# Designing a minibinder against a MarR family regulator

The target is a MarR family winged helix-turn-helix transcriptional regulator from Rhodobacterales.

Target sequence: MKNDAQKTSLEFAPPHLDSAELNVFLGYHLKRTFNAIHANLMNTLREFDLRMVTYSALVVIRGHRGLRQAELAEALGIDRGNAVAIVDELEQRALITRGRHPDDRRSYALSLTEEGERLCAAALQADRECEARILQGVGADRLAELFEDLRRIEVAALSELQSD

Starting binder: MTKEEREKRIKELKRLRNALDNEEFENWMGQSSHGALFNLYAKKLGGKVSEEAKKSYEKTFKGYGKILIKLAKEIEKVTKEIKKLEAME

Backbone model:
């Protein structure tokens, strides 16, 4: 099916309403673009029985062997109780192990199991392939410029919040 | 349950799961950004944040957490039902 950006934009607009005045605002476009990309990733992750937060947890644990549960909570920006729930779910699926931290016996040290590593690597690959298909029409140099501009905009927007 | 009824129910449950997944993500981002914004606020004040502000922040932060727990359980329940129906012949 041929995806026309103009048709896609019209599909997201309410019927019988002209959204031309909203179309000049960056935030409107960013939210709509994110929603479309995110929906594709959620569909992809379902093949692995992963939710966005459990997928993100696996990725973080993969990058930090021996990570404490409190550090996972911090990395994901979630409450400690939420991190415990995620860890319980992933352990019940045999995707992670928790051992006793050698320096703090009351802390868990998190690691991926062999199955967890295999599943996380496959999910990451599927994620990259999904995003590559979406970005097919955008060249690498243009993507690099876009990422830099988005970072600059984010910094500026955060600065505006601090000024008041 | 007929094949047609099963297929209709699966579609309904998948639509519900999509909505729950979206809600989970939005509440996760809400909790994360609330924490990040509070940290910026506290840093601006040199760590001199009133107890009222700390309590208000913690109430909201934990409120997101309670919603996230509920959503995760609902998503699991819906996912199990989908898989059960898909396994029927």
């Amino acid at each position: 099916m041929k995806n026309d950006a103009q048709k896609t934009s019209l599909e997201f607009a309410p019927p019988h309403l002209d959204s031309a005045e909203l179309n000049v605002f960056l935030g409107y476009h960013l939210k709509r673009t994110f929603n479309a990309i995110h929906a594709n990733l959620m569909n992809t992750l379902r093949e692995f029985d992963l939710r966005m937060v459990t997928y993100s947890a696996l990725v973080v644990i993969r990058g930090h062997r021996g990570l404490r549960q409190a550090e996972l909570a911090e990395a994901l920006g979630i409450d400690r109780g939420n991190a415990v729930a995620i860890v319980d779910e992933l352990e019940q699926r045999a995707l992670i192990t928790r051992g006793r931290h050698p320096d703090d016996r009351r802390s868990y040290a998190l690691s991926l199991t062999e199955e967890g590593e295999r599943l996380c690597a496959a999910a990451l690959q599927a994620d990259r392939e999904c995003e590559a298909r979406i970005l097919q029409g955008v060249g690498a140099d243009r993507l690099a410029e876009l990422f830099e501009d988005l970072r600059r905009i984010e910094v500026a927007a955060l600065s505006e919040l601090q000024s008041d | 349950m007929t094949k047609e009824e099963r297929e209709k129910r699966i579609k309904e449950l998948k639509r519900l799961r999509n909505a729950l997944d979206n809600e989970e993500f939005e509440n996760w981002m809400g909790q994360s950004s609330h924490g990040a914004l509070f940290n910026l606020y506290a840093k601006k004040l040199g760590g001199k944040v009133s107890e009222e502000a700390k309590k208000s922040y913690e109430k909201t932060f934990k409120g997101y957490g309670k919603i996230l727990i509920k959503l995760a359980k609902e998503i699991e329940k819906v996912t199990k039902e989908i898989k059960k129906l898909e396994a029927m012949e």

Every structure and effect on binding here is a model's prediction, presumably a reasonable guess but never a measurement.

## Trial 1: glutamine 31 to serine, asparagine 39 to lysine

Problem: How do these substitutions in the binder's first helix compare with the starting design, our first incumbent?

Solution: Predicted affinity is about the same, so the incumbent stays. Gln31 touched target Ile78 and hydrogen-bonded to Asn82 and the Asp79 backbone; the shorter serine bonds to the target's Gly77 backbone instead. Lys39 adds a salt bridge to target Glu74. Gains and losses may cancel.

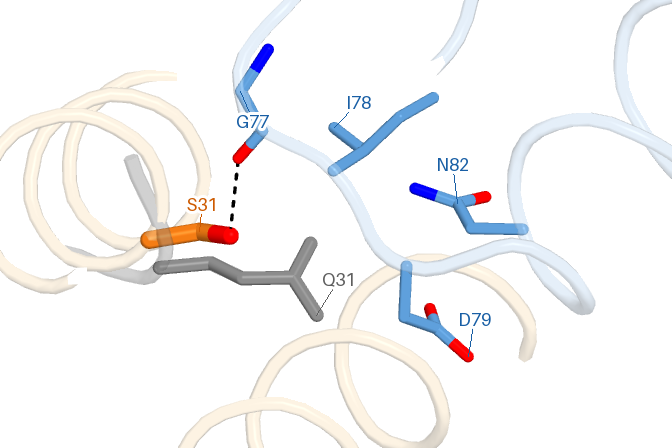
Glutamine 31 to serine near Gly77, Ile78, Asp79 and Asn82, with the old side chain gray, the new one orange and target residues blue. Throughout, dashed lines are the polar contacts of just the one model drawn; the description keeps to bonds found in a majority of the models.

## Trial 2: glycine 35 to histidine, leucine 40 to isoleucine, alanine 72 to methionine

Problem: What follows from enlarging a side chain on each helix and reshaping another?

Solution: The design is predicted to bind more tightly and becomes the incumbent. His35 hydrogen-bonds to target Glu74, where glycine had no steady contact. Ala72 only grazed target Arg51, whereas Met72 lies against the target's hydrophobic Ala85 and Ile86. Ile40, like leucine, only brushes the target. Reaching unused surface probably helps, though the credit cannot be divided.

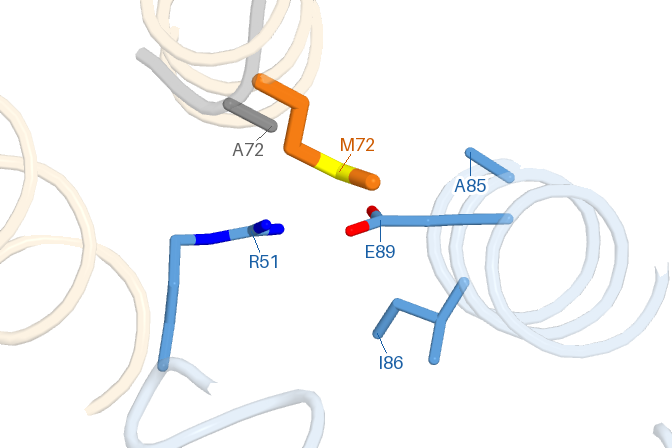
Alanine 72 to methionine, with target Arg51, Ala85, Ile86 and Glu89.

## Trial 3: lysine 44 to tyrosine, glycine 65 to serine, methionine 72 to serine

Problem: What do hydroxyl-bearing side chains do at these positions?

Solution: This is expected to be a much weaker binder, and the incumbent stands. Tyr44 still touches target Gln162 but loses lysine's hydrogen bond. Ser72 gives up methionine's packing against target Ala85 and Ile86, and binder Gln31 loses contacts too. Together these losses plausibly outweigh Ser65's new contact with target Asp79.

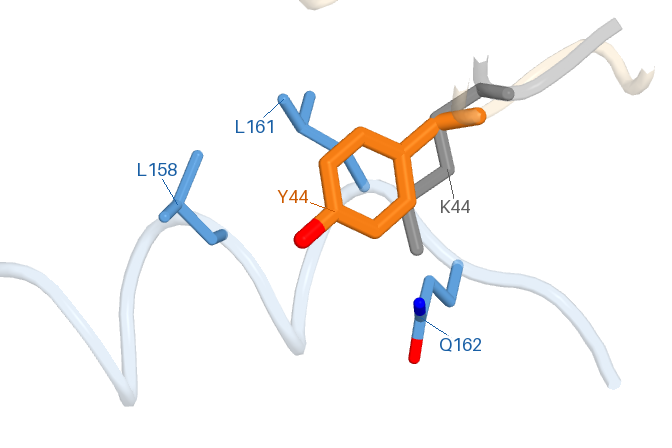
Lysine 44 to tyrosine near target Leu158, Leu161 and Gln162, with the old binder laid onto the new pose.

## Trial 4: tryptophan 28 to phenylalanine, serine 32 to lysine, lysine 44 to alanine

Problem: How does the first helix respond to this redistribution of bulk?

Solution: Predicted affinity is lower, so nothing is kept. Phe28 retains the contacts with target Met52, Val53, Ser56 and Ile78, but lacks the indole NH that bonded to the target's Leu76 backbone. Lys32 loses serine's backbone bond to target Gly77, and Ala44 scarcely reaches target Gln162. The missing hydrogen bonds are a likely cost.

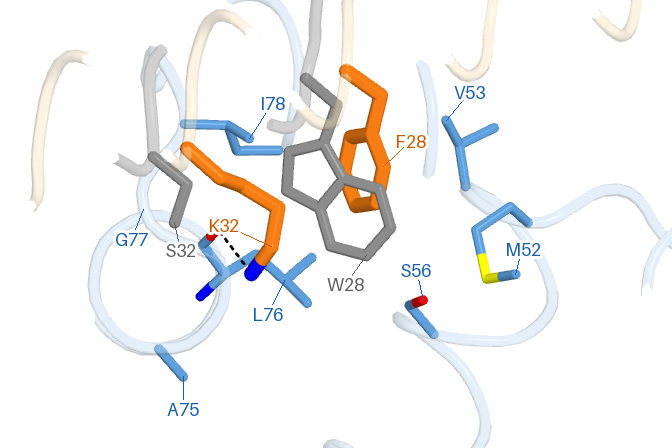
Tryptophan 28 to phenylalanine and serine 32 to lysine, with target Met52, Val53, Ser56, Leu76, Gly77 and Ile78.

## Trial 5: leucine 68 to methionine, isoleucine 75 to phenylalanine

Problem: Does swapping hydrophobic side chains on the second helix matter?

Solution: Predicted binding is essentially unchanged, and the incumbent remains. Met68 rests on target Asn82 and Phe75 on target Arg51, as their predecessors did, suggesting some freedom of shape. Binder Lys83 loses its salt bridge to target Asp49 without an evident net penalty.

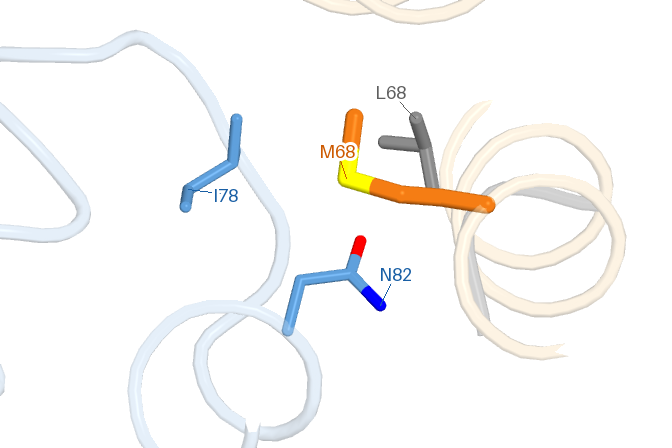
Leucine 68 to methionine, with target Ile78 and Asn82.

## Trial 6: leucine 68 to phenylalanine, methionine 72 to glutamine, isoleucine 75 to methionine

Problem: How do aromatic, polar and flexible replacements fare together on the second helix?

Solution: They are predicted to weaken binding and are dropped. Phe68 reaches further, adding target Val53 and Ile86, and Met75 stays on target Arg51. Gln72 trades hydrophobic packing for a hydrogen bond to target Glu89, perhaps a poor exchange where water competes. Binder Gln31 and Lys83 also lose polar contacts.

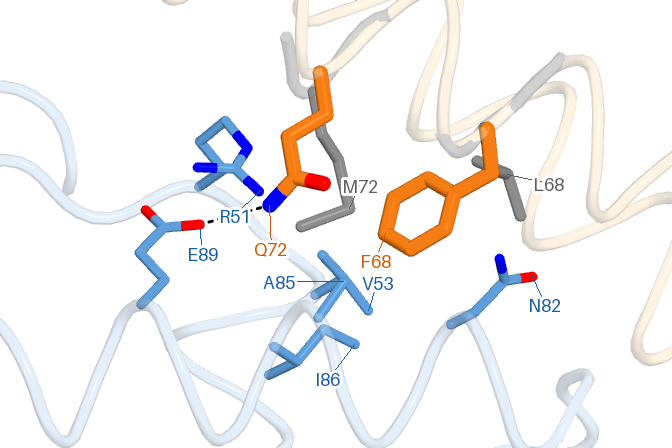
Methionine 72 to glutamine and leucine 68 to phenylalanine, with target Val53, Asn82, Ala85, Ile86 and Glu89.

## Trial 7: glutamate 24 to glutamine, isoleucine 69 to valine

Problem: What comes of removing a charge from the first helix and a methyl group from the second?

Solution: By the model, the design is far less likely to bind, and it is discarded. No reliable binding arrangement emerges. Glu24 had formed a salt bridge with target Arg51, while Ile69 only skimmed the target around Asn82. The lost charge is the likelier cause, though it is not tested alone.

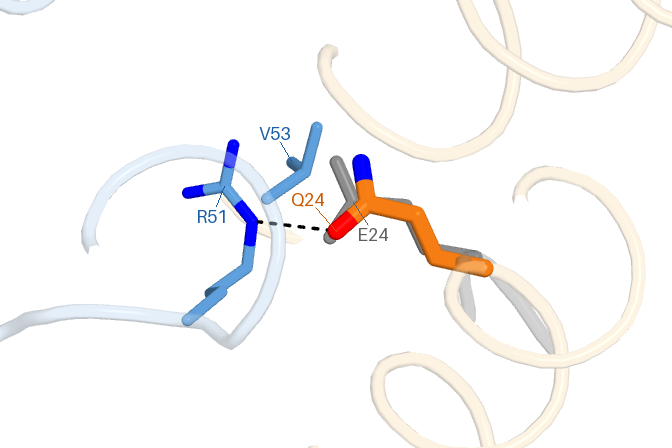
Glutamate 24 to glutamine, with target Arg51 and Val53.

## Trial 8: aspartate 21 to tryptophan, glutamate 24 to alanine, lysine 44 to leucine

Problem: What happens when these first-helix charges become nonpolar?

Solution: Predicted affinity is far lower, leaving the incumbent in place. Again the model cannot place the binder with confidence. Asp21 and Glu24 had paired with target Arg46 and Arg51, and Lys44 had bonded to target Gln162. None of the replacements is charged, and the result fits a need for acids opposite the arginines.

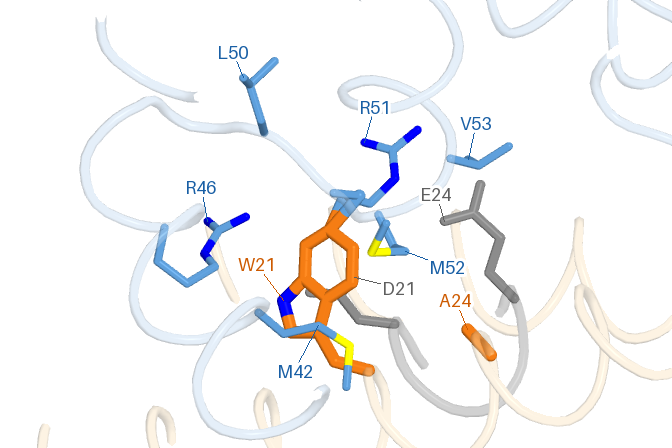
Aspartate 21 to tryptophan and glutamate 24 to alanine, with target Met42, Arg46, Arg51 and Met52.

## Trial 9: glutamine 31 to serine, phenylalanine 61 to histidine, leucine 68 to glycine

Problem: How does serine 31 fare alongside these second-helix substitutions?

Solution: The combination is predicted to strengthen binding and becomes the incumbent. His61 keeps phenylalanine's packing against target Ile78 and Asp79 while adding hydrogen bonds to their backbone. Ser31 again bonds to target Gly77. Gly68 largely withdraws from target Asn82, which binder Ile69 now contacts. A ring that also hydrogen-bonds plausibly suits this loop, but its contribution is not isolated.

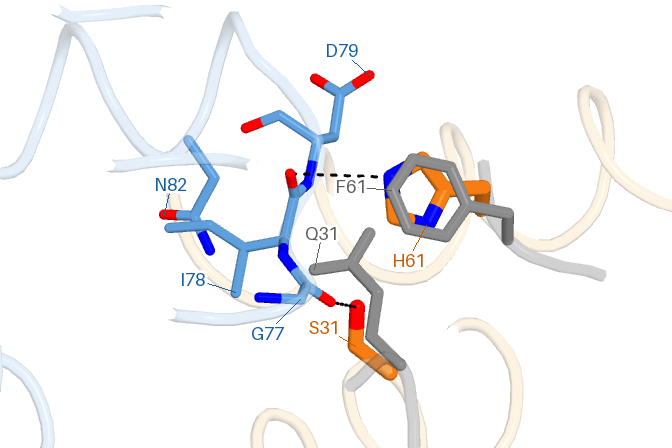
Phenylalanine 61 to histidine and glutamine 31 to serine, with target Gly77, Ile78, Asp79 and Asn82.

## Trial 10: asparagine 39 to lysine, glutamate 76 to leucine

Problem: What does lysine 39 do when paired with a leucine on the second helix?

Solution: This is expected to be a stronger binder, and it takes over as incumbent. Lys39 turns a glancing contact with target Glu74 into a salt bridge. Binder Leu76 rests against target Glu89, where glutamate had no steady contact and may have been repelled. Binder Lys44 gains a salt bridge to target Asp164, while Met72 loses some packing. Lys39 brought no net gain in trial 1, so its partner or the changed background may matter.

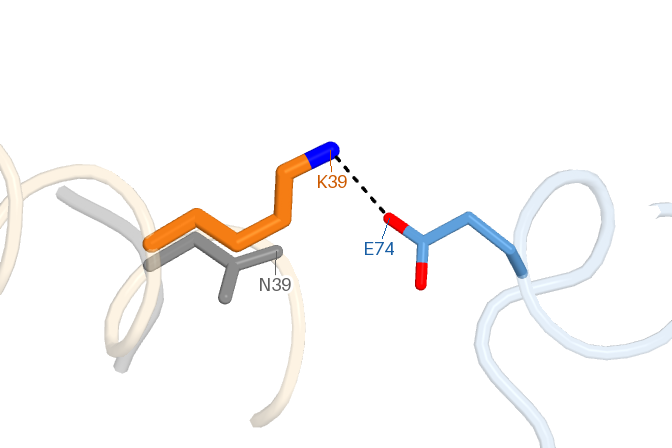
Asparagine 39 to lysine, with target Glu74.

## Trial 11: tryptophan 28 to isoleucine, lysine 44 to serine, isoleucine 69 to tyrosine

Problem: What results from smaller side chains on the first helix and a larger one on the second?

Solution: The design is predicted to bind much more weakly, so the incumbent holds. Ile28 keeps target Val53 and Ile78 but loses Met52, Ser56 and tryptophan's hydrogen bond. Ser44 forfeits the bonds to target Ser163 and Asp164. Tyr69 gains target Ala85 and a backbone bond to Asn82, apparently too little to compensate.

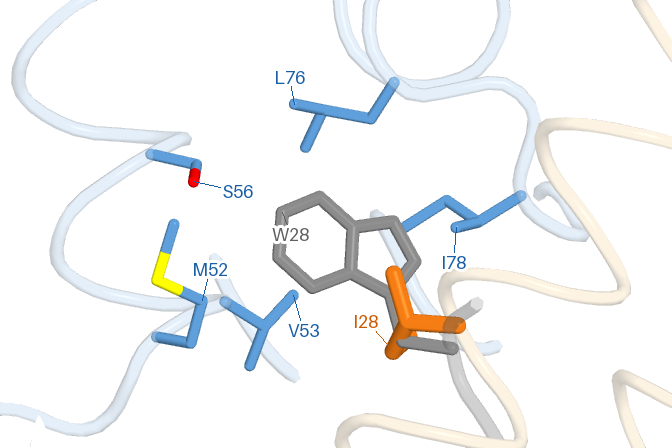
Tryptophan 28 to isoleucine, with target Met52, Val53, Ser56, Leu76 and Ile78.

## Trial 12: isoleucine 40 to tryptophan, lysine 44 to glutamine, isoleucine 69 to glutamate

Problem: How does the incumbent respond to more bulk and a more negative charge?

Solution: Predicted affinity falls, and the substitutions are dropped. Trp40 trades target Leu161 for Leu158, and Gln44 touches target Gln162 without lysine's polar bonds. Glu69 hydrogen-bonds to the target's Asn82 backbone but sits near the target's negative Asp79. Repulsion and the lost salt bridge could both contribute.

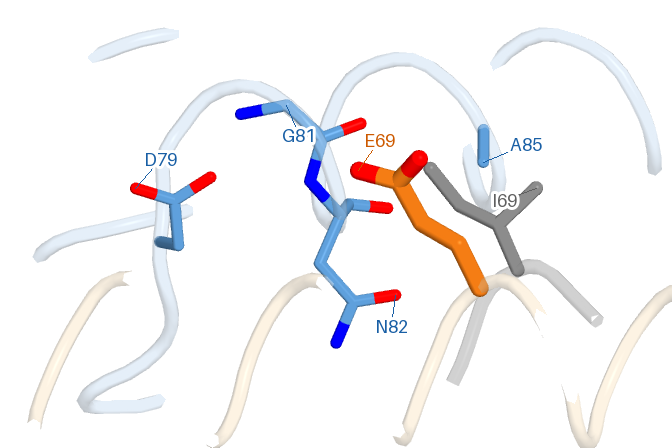
Isoleucine 69 to glutamate, with target Asp79, Gly81, Asn82 and Ala85.

## Trial 13: aspartate 21 to leucine, leucine 37 to alanine, leucine 76 to isoleucine

Problem: What is the effect of these aliphatic replacements across both helices?

Solution: By the model, binding is much less likely; the incumbent stays. Leu21 preserves contact with target Met42 and Arg51 but cannot form a salt bridge with Arg46, suggesting that shape alone is insufficient. Position 37 remains marginal, Ile76 pulls back from target Glu89, and binder Lys44 loses target Asp164.

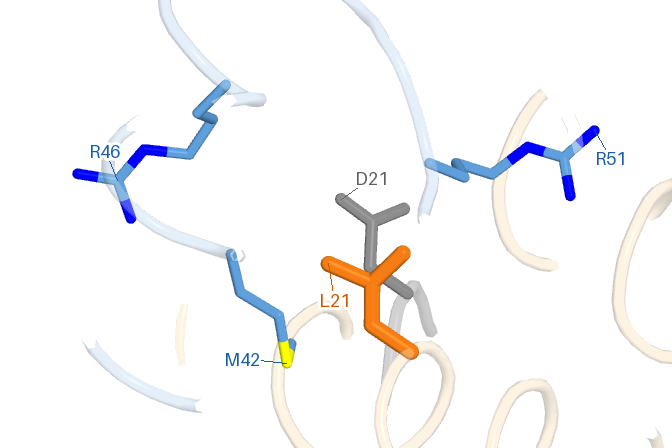
Aspartate 21 to leucine, with target Met42, Arg46 and Arg51.

## Trial 14: arginine 17 to tyrosine, lysine 39 to threonine, lysine 83 to isoleucine

Problem: What happens when positive charges are removed from both helices?

Solution: The changes are predicted to weaken binding greatly and are not kept. Tyr17 relieves a like-charge pairing with target Arg46 and leans on Arg51 instead. However, Thr39 and Ile83 lose the salt bridges to target Glu74 and Asp49, and those of binder Asp21 and Lys44 also disappear. The combined loss probably overwhelms any relief.

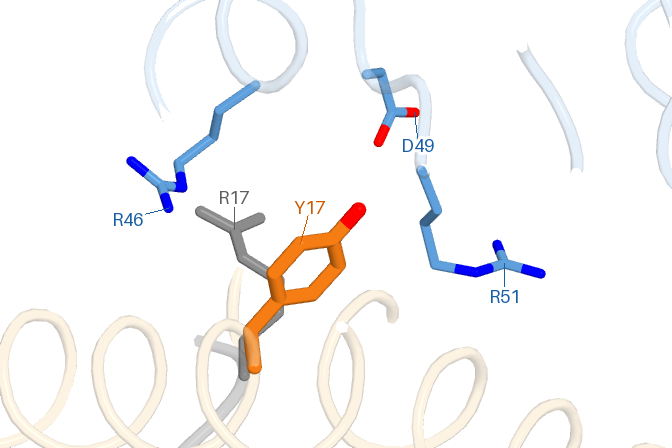
Arginine 17 to tyrosine, with target Arg46, Asp49 and Arg51.

## Trial 15: phenylalanine 25 to asparagine, serine 33 to alanine, alanine 42 to valine

Problem: How does the first helix fare with an amide for a ring, plus two small substitutions?

Solution: Predicted affinity is about level, so the incumbent remains. Phe25 lay against target Phe34, His38 and Met52. Asn25 hydrogen-bonds to His38 and touches Met42 and Met52, while binder Met29 takes up Phe34, possibly compensating. Positions 33 and 42 make no steady contact before or after.

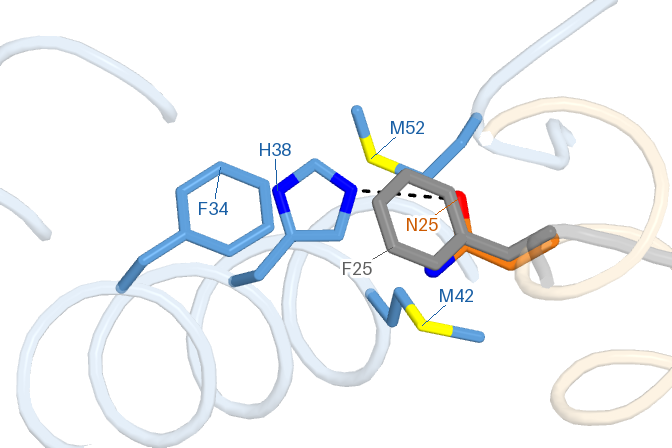
Phenylalanine 25 to asparagine, with target Phe34, His38, Met42 and Met52.

## What this target wants

The best design comes from trial 10 and carries the substitutions of trials 2, 9 and 10. It is expected to be a much stronger binder than the start, with a confidently modelled interface.

Final binder: MTKEEREKRIKELKRLRNALDNEEFENWMGSSSHHALFKIYAKKLGGKVSEEAKKSYEKTHKGYGKIGIKLMKEILKVTKEIKKLEAME

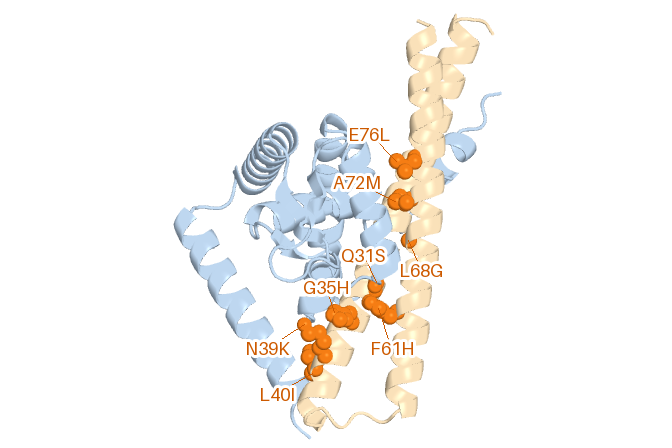
The final complex, with the target pale blue, the binder pale orange and side chains that differ from the start as orange spheres.

The predictions favor acids at binder positions 21 and 24, facing target Arg46 and Arg51, and lysines at 39 and 44, facing target Glu74 and Asp164. They favor tryptophan at 28, covering the target's Met52 and Val53 patch while bonding to its backbone. Along the target's Glu74 to Asp79 stretch, the preferred binder offers hydrogen bonds from Ser31, Ser32, His35 and His61. Hydrophobic Met72 and Leu76 suit the target helix bearing Ala85 and Glu89. Binder positions 25, 68 and 75 appear more adaptable.

Since substitutions came in groups, each preference is an inference. The predictions argue against neutralizing those acids and lysines, shrinking Trp28, making position 72 polar, or placing an acid at 69 beside target Asp79.